Minibinder mutants against a DUF721 domain-containing protein

The target was a DUF721 domain-containing protein from Gemmatimonadota, possibly a single domain of it.

Target sequence: MPDRPSRPTPLGDVLASVLAQAGITDRVAQASVVPEWASLVGAQIAAVTEPLSVAPDGTLFVAVTTHAWMTELSLLEPELLKQLNGVPGRPPIGRLRLVLKR

Starting binder: SPMLELVRLLKRGLKKVKRSPKKEGVRIMDELIREVEELPEITPDVVKIIEVLKLLRKHVELFPPEEAKKVLRRVIRAVEEREEIEEELEQ

Backbone model:
Amino acid sequence: MPDRPSRPTPLGDVLASVLAQAGITDRVAQASVVPEWASLVGAQIAAVTEPLSVAPDGTLFVAVTTHAWMTELSLLEPELLKQLNGVPGRPPIGRLRLVLKR
Amino acid sequence: SPMLELVRLLKRGLKKVKRSPKKEGVRIMDELIREVEELPEITPDVVKIIEVLKLLRKHVELFPPEEAKKVLRRVIRAVEEREEIEEELEQ
């Protein structure tokens, strides 16, 4: 027992350090609103939209099928952001940027 | 040893990600996760590795794979270092 190497850093601690240095955990968490879109905003909105990406500044880009829905979703932005940001510990989405889906 | 097989699986997965189009990254990571989950002994360290692989799988779905590849290389090295220490301690 004595004189062998001290115990190595637990593998879990090494892995946590690797993930933190890469910033992956926070970026994945924030961008996970994209695959979770339908469950967060509901089926009606999901049917007429396609989430595209989350920029590092917290802007979510969403393609929308019609101009009418773009107007409606612009009016609903505060409520949508509340729904998107309901997951504790996730870096927030700060705004939506809507584009017309081609 | 189970950790040696883990290293072999991780290295093979990294090689596939490096050699494949970006769109195949999710499929490759899902295959790797399944292979690791099928190891005969799932220790707490293997559980932690699986958790990291699942996070990397989400990353390659959402972003270009470069950071995921860097993390996977560091994971492989960390496991290799532990296997080397364990071999030195065994007689």

All structures and outcomes here were computed, so they describe predicted binding and not measured affinity.

The first mutant carried Leu89Ile, in the binder's fourth helix, where the leucine made no steady contact with the target. Introducing it was predicted to keep affinity about level with that of the incumbent, the best design so far, which here was the starting binder. The isoleucine reached target Pro8, but this peripheral contact apparently added little, and the change was not kept.

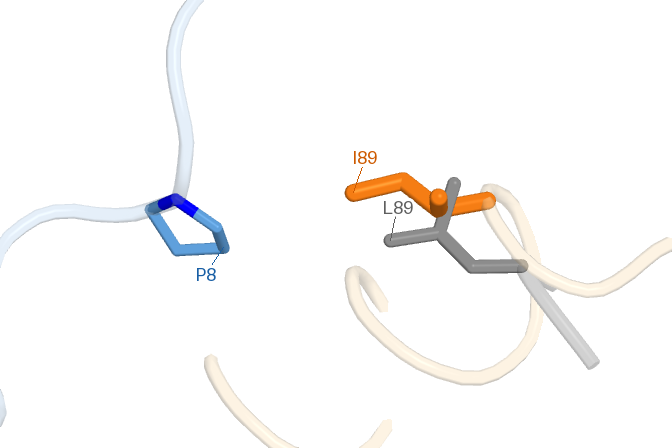
Binder change Leu89Ile beside target Pro8, with the old binder laid onto the new pose, the old side chain in gray, the new one in orange and target residues in blue. In every panel, a dashed line is a polar contact in that particular model; the text follows the consensus of the predictions, so the two can differ.

Arg74Ala shortened a fourth-helix residue that lay against target Val18 and hydrogen-bonded to target Gln21. The likely effect was that binding got neither stronger nor weaker. Alanine still touched Val18 but gave up the hydrogen bond, which may have been worth little because exposed polar groups can bond to water instead. The incumbent stayed.

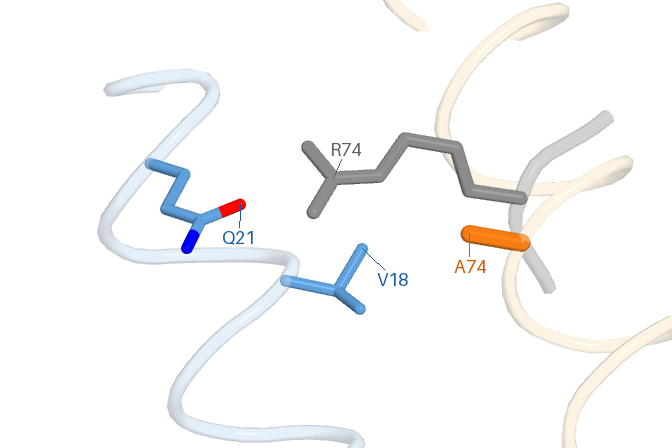
Binder change Arg74Ala with target Val18 and Gln21.

Glu67Ile replaced an acidic residue of the fourth helix that rested on target Ile24. Taken alone, this mutant was predicted to bind less tightly than the incumbent. It could not be placed reliably on the target, so no new contacts could be read. A hydrophobic neighbor for Ile24 might have seemed suitable, but the result suggested that the glutamate's charge mattered more. Glu67 was retained.

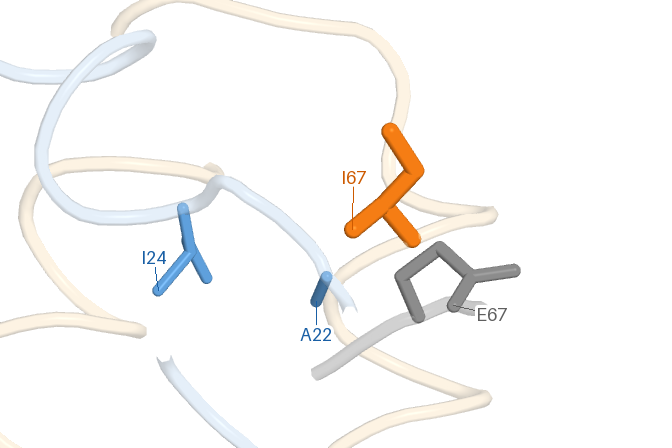
Binder change Glu67Ile with target Ala22 and Ile24.

Arg82His altered a fourth-helix residue that touched target Pro8, Pro10 and Leu11 and hydrogen-bonded to the backbone of Thr9. Introducing it left predicted affinity about the same. Histidine bonded to the target backbone at both Thr9 and Leu11 and still leaned on Leu11, while the proline contacts disappeared and binder Ile49 lost touch with Leu11. The gains and losses probably balanced, and the incumbent was unchanged.

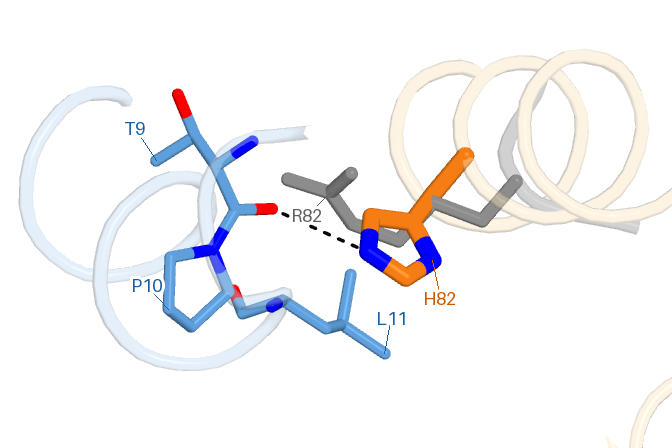
Binder change Arg82His with target Thr9, Pro10 and Leu11, the old binder laid onto the new pose.

Gly13Arg lay in the binder's first helix, where the glycine had no steady target contact. The predicted effect was that binding got much stronger, and this mutant became the incumbent. The arginine made no steady contact either, but the interface rearranged elsewhere. Binder Asp45, in the third helix, traded its packing against target Leu11 for contact with Pro10 and hydrogen bonds to the backbone of Leu11 and Gly12. Binder Arg74 and Val75 lost their contacts with target Val18 and Leu15, respectively.

The benefit therefore seemed indirect. Arginine favors a helix far more than glycine does, so it may have steadied the binder's fold. That could have helped seat Asp45 at the start of the target helix, where free backbone NH groups suit a carboxylate.

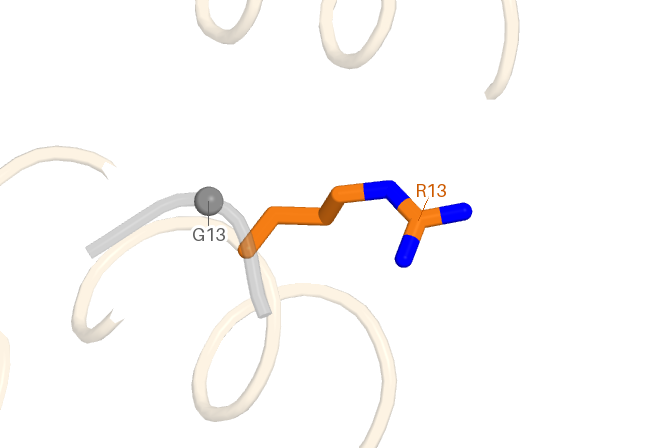
Binder change Gly13Arg, the old binder laid onto the new pose, with no target residue near enough to be drawn.

Val71Ile, made on the new incumbent, added a carbon to a fourth-helix side chain that sat against target Ile24. Taken alone, this mutant was expected to bind far less tightly. Isoleucine touched both Ala22 and Ile24 of the target, but binder Asp45 lost its backbone hydrogen bonds and slipped from target Pro10 back to Leu11, while binder Arg74 and Val75 regained their earlier contacts. The extra bulk may have nudged the binder out of the arrangement seen after Gly13Arg. Val71 stayed.

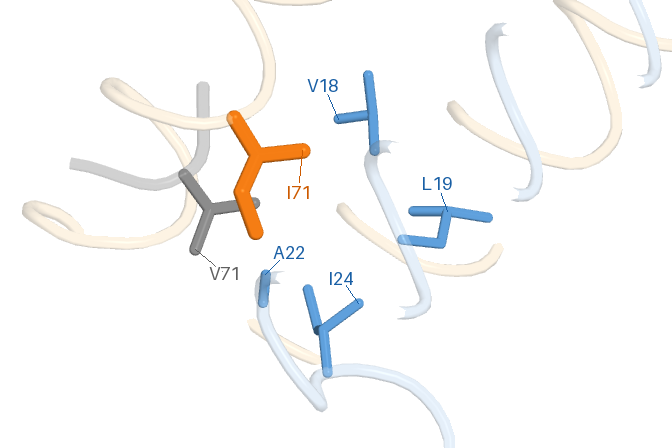
Binder change Val71Ile with target Val18, Leu19, Ala22 and Ile24.

Ile85Val removed a carbon from a fourth-helix residue in contact with target Pro8. Introducing it kept modelled affinity roughly where it was. Valine still reached Pro8, so the smaller hydrophobic side chain seemed sufficient at this edge of the interface. The change was not carried forward.

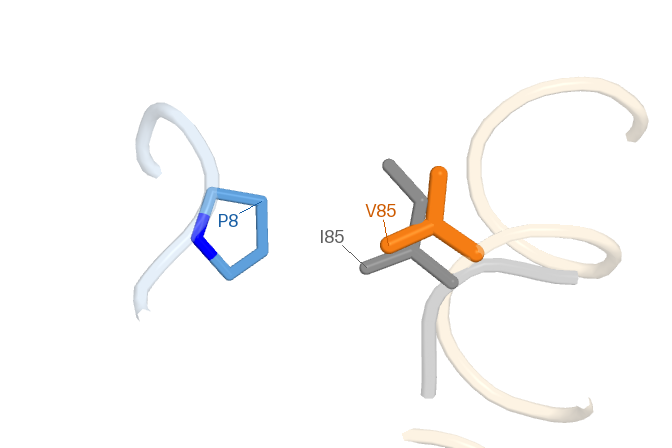
Binder change Ile85Val with target Pro8.

Leu55Val shortened a third-helix residue nestled among target Leu19, Ile24, Thr25 and Val28. The likely effect was little change in binding strength. Valine held on to Leu19 and Val28 but no longer reached Ile24 or Thr25. A compact aliphatic side chain apparently covered enough of this largely hydrophobic patch, and the incumbent stood.

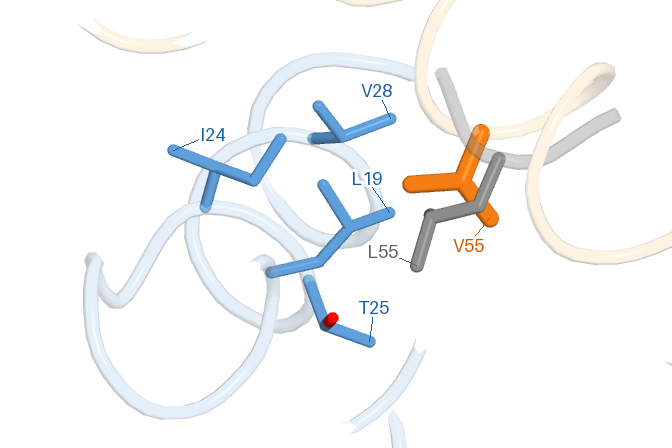
Binder change Leu55Val with target Leu19, Ile24, Thr25 and Val28.

Leu62Tyr put an aromatic ring at the end of the third helix, where leucine touched target Ala31 and Pro35. Taken alone, this mutant was predicted to bind much less tightly than the incumbent. The binder shifted on the target: Tyr62 lay against Val34 and Pro35, its backbone hydrogen-bonded to that of target Val54, and binder Pro64 met target Ala55. Meanwhile binder Val52, Leu55 and Lys58 lost their respective contacts with target Ala16, Thr25 and Val28. The ring was probably too large for the leucine's place, and the new contacts did not seem to repay the disturbance along the helix. The change was dropped.

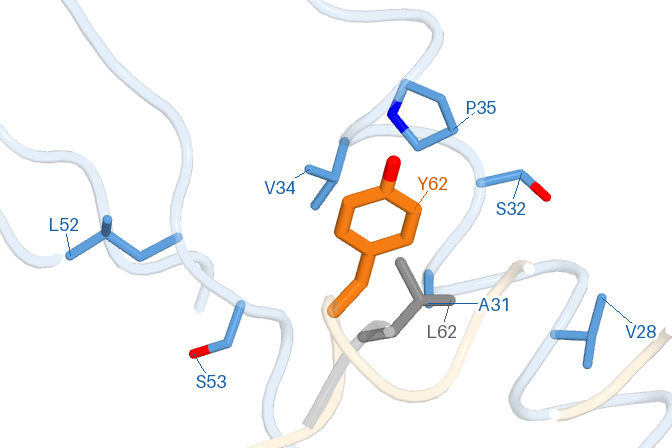
Binder change Leu62Tyr with target Val28, Ala31, Ser32, Val34, Pro35, Leu52 and Ser53.

Arg34Glu reversed a charge in the binder's second helix, at a position with no steady target contact. Introducing it made no clear difference to predicted affinity. The glutamate also stayed clear of the target, which probably explained why either charge would do. The incumbent kept Arg34.

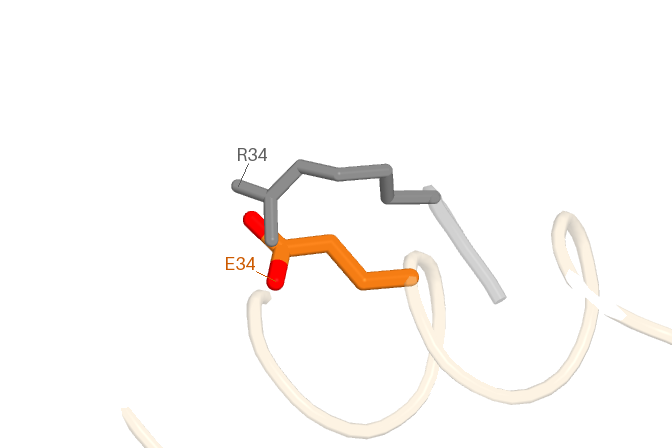
Binder change Arg34Glu, with no target residue near enough to be drawn.

Glu67Gln removed the charge from binder Glu67, which in the incumbent now formed a salt bridge with target Arg27. The predicted effect was that binding got much weaker. Glutamine only grazed target Ala22 and Ile24, and the salt bridge was gone. Binder Asp45 again lost its backbone hydrogen bonds and moved from target Pro10 to Leu11, although binder Leu62 and Arg74 picked up contacts with target Val28 and Val18. Because glutamine is nearly the same size as glutamate, the result pointed to the negative charge as the useful feature. The change was discarded.

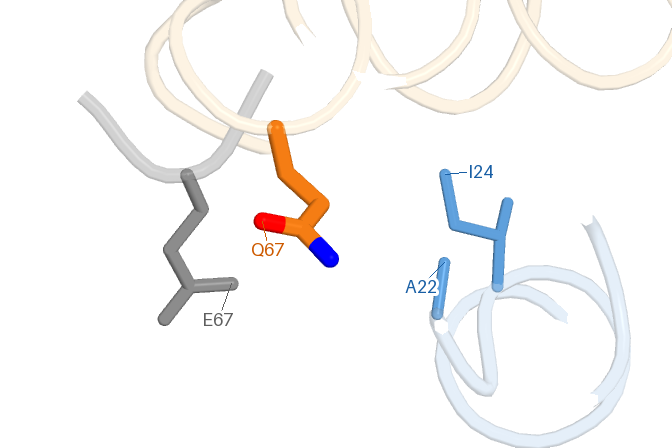
Binder change Glu67Gln with target Ala22 and Ile24, the old binder laid onto the new pose.

Glu67Arg placed a positive charge at the same binder position, in place of the partner of target Arg27. Taken alone, this mutant was expected to bind far less tightly than the incumbent. The modelling found no trustworthy placement for it. Repulsion between the two arginines was plausible, but losing the carboxylate could have been enough, since isoleucine and glutamine had also fared worse. Glu67 remained.

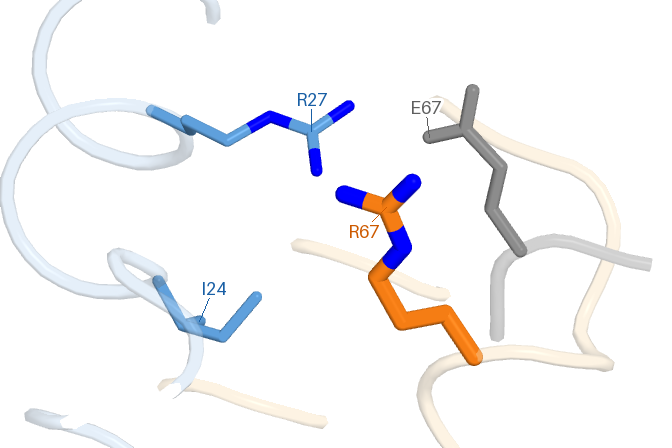
Binder change Glu67Arg with target Ile24 and Arg27, the mutant laid onto the incumbent's pose.

Lys48Ser shortened a third-helix residue that lay over target Gly12. Introducing it sharply lowered predicted affinity. Serine only brushed target Gly12 and Leu15, and the contacts of binder Asp45, Arg74 and Val75 reverted as they had with Val71Ile, at the cost of the Asp45 hydrogen bonds. Glycine leaves an open spot on a helix, and the long lysine side chain may have covered it and helped hold nearby Asp45 in place. Lys48 was retained.

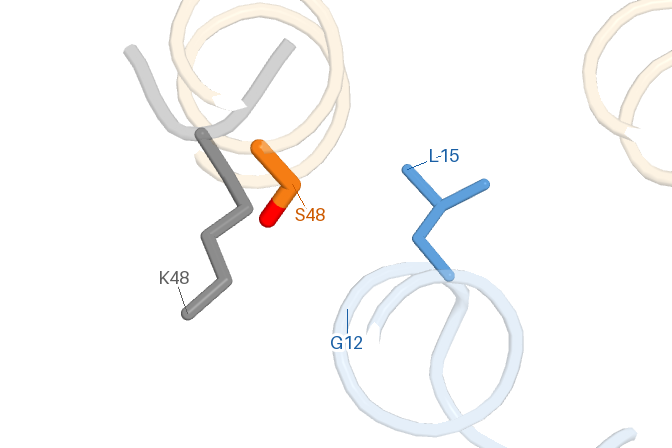
Binder change Lys48Ser with target Gly12 and Leu15.

Phe63Ala removed a ring from the loop between the binder's third and fourth helices, where it touched target Arg27, Val28 and Ala31. The predicted effect was that binding got stronger, and this mutant became the incumbent, carrying both Gly13Arg and Phe63Ala. Alanine made no steady target contact, and binder His59 also lost touch with target Val28. These lost contacts did not explain the gain. One possibility was that the ring had crowded the area around Arg27, the salt-bridge partner of binder Glu67.

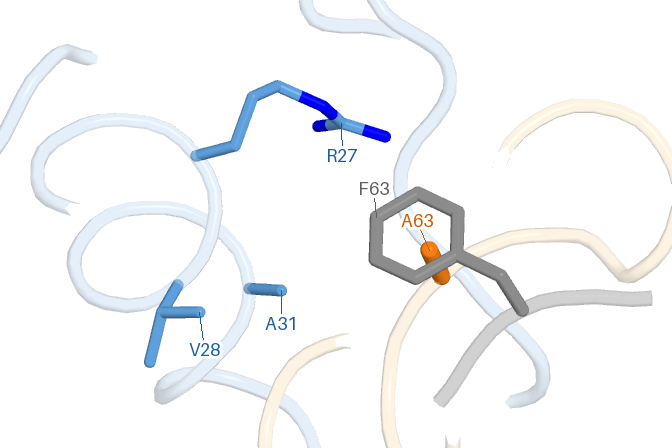
Binder change Phe63Ala with target Arg27, Val28 and Ala31.

Arg82Tyr returned to the binder arginine that, in this incumbent, touched target Pro8 and Leu11 and hydrogen-bonded to the backbone of Thr9. Taken alone, this mutant was predicted to bind about as tightly as the incumbent. Tyrosine spread across target Pro8, Pro10, Leu11 and Val14 and bonded to the backbone of Thr9 and Leu11, while binder Arg74 lost its hydrogen bond to target Gln21. The broader coverage brought no clear advantage, suggesting that this position was not limiting, and the change was not kept.

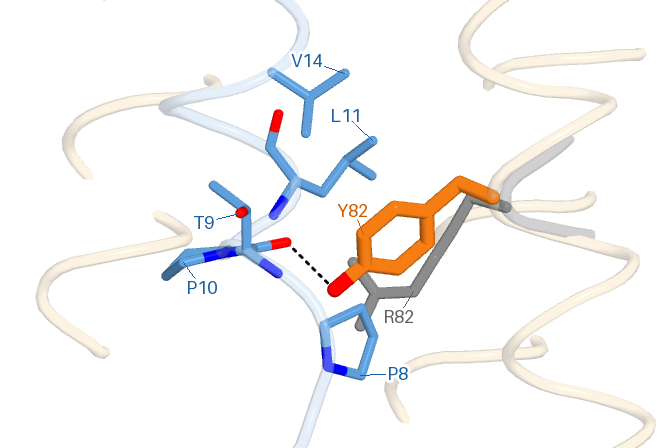
Binder change Arg82Tyr with target Pro8, Thr9, Pro10, Leu11 and Val14.

Arg82Ile gave the same binder position a side chain unable to form the arginine's hydrogen bond to target Thr9. Introducing it kept predicted affinity about the same. Isoleucine rested on target Leu11 and Val14, and binder Met3 also reached Leu11. Binder Asp45 lost its hydrogen bond to target Leu11, and binder Arg74 lost its bond to target Gln21. Hydrophobic packing may have compensated, and contact with Leu11 was the one feature shared by every residue tried at position 82. The incumbent stayed.

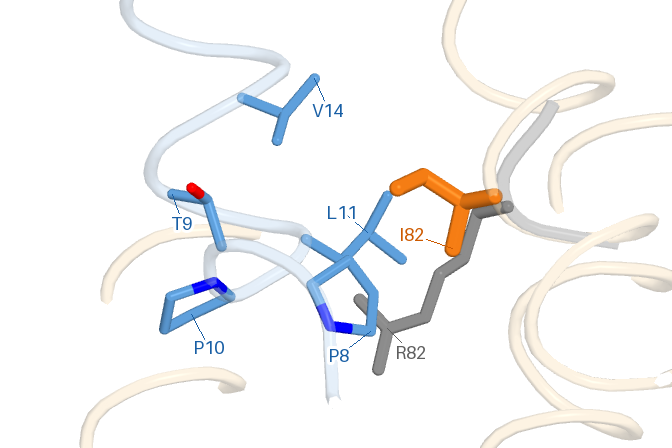
Binder change Arg82Ile with target Pro8, Thr9, Pro10, Leu11 and Val14.

Leu55Tyr enlarged the third-helix residue that sat among target Leu19, Ile24, Thr25 and Val28. The predicted effect was that binding got much weaker. Tyrosine touched only Thr25 and Val28, and neighboring binder Leu56 also came away from target Leu19. Since valine had been tolerated while keeping the Leu19 contact, the bulky ring probably did not fit and lifted the helix off that residue. The change was not adopted.

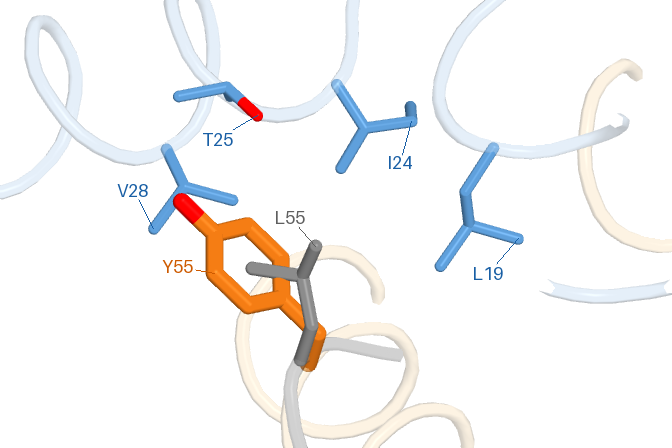
Binder change Leu55Tyr with target Leu19, Ile24, Thr25 and Val28.

The best design overall was the starting binder with Gly13Arg and Phe63Ala. It was predicted to bind far better than the start, and its interface was modelled with confidence.

Final binder: SPMLELVRLLKRRLKKVKRSPKKEGVRIMDELIREVEELPEITPDVVKIIEVLKLLRKHVELAPPEEAKKVLRRVIRAVEEREEIEEELEQ

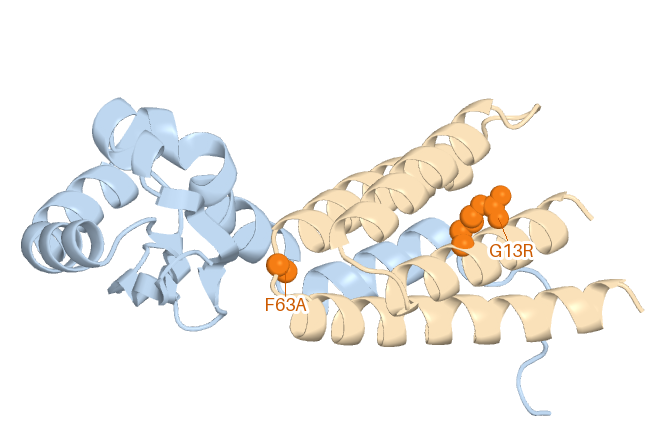
The whole final complex, with the target in pale blue, the binder in pale orange and the side chains that differ from the start as orange spheres.

Overall, the predictions favored a binder whose third and fourth helices laid modest aliphatic side chains on the target's hydrophobic helical surface. Binder Ile49, Val52, Leu55, Leu56, Leu62, Val71 and Val79 together covered target Leu11, Leu15, Leu19, Ile24, Val28, Ala31 and Pro35, though only positions 55, 62 and 71 were varied. Leucine or valine suited position 55, leucine 62 and valine 71. Added bulk at these three sites was the thing to avoid, and alanine was preferred to phenylalanine at loop position 63.

The predictions also favored an acidic residue at binder position 67 facing target Arg27, a long side chain such as lysine at 48 over target Gly12, and Asp45 bonded to the target backbone at Leu11 and Gly12, a role inferred from changes elsewhere. Away from the interface, arginine was preferred to glycine at binder position 13, possibly for helix stability. Binder positions 34, 74, 82, 85 and 89 tolerated the changes tried, and extra contacts around target Pro8 to Val14 did not by themselves improve predicted binding.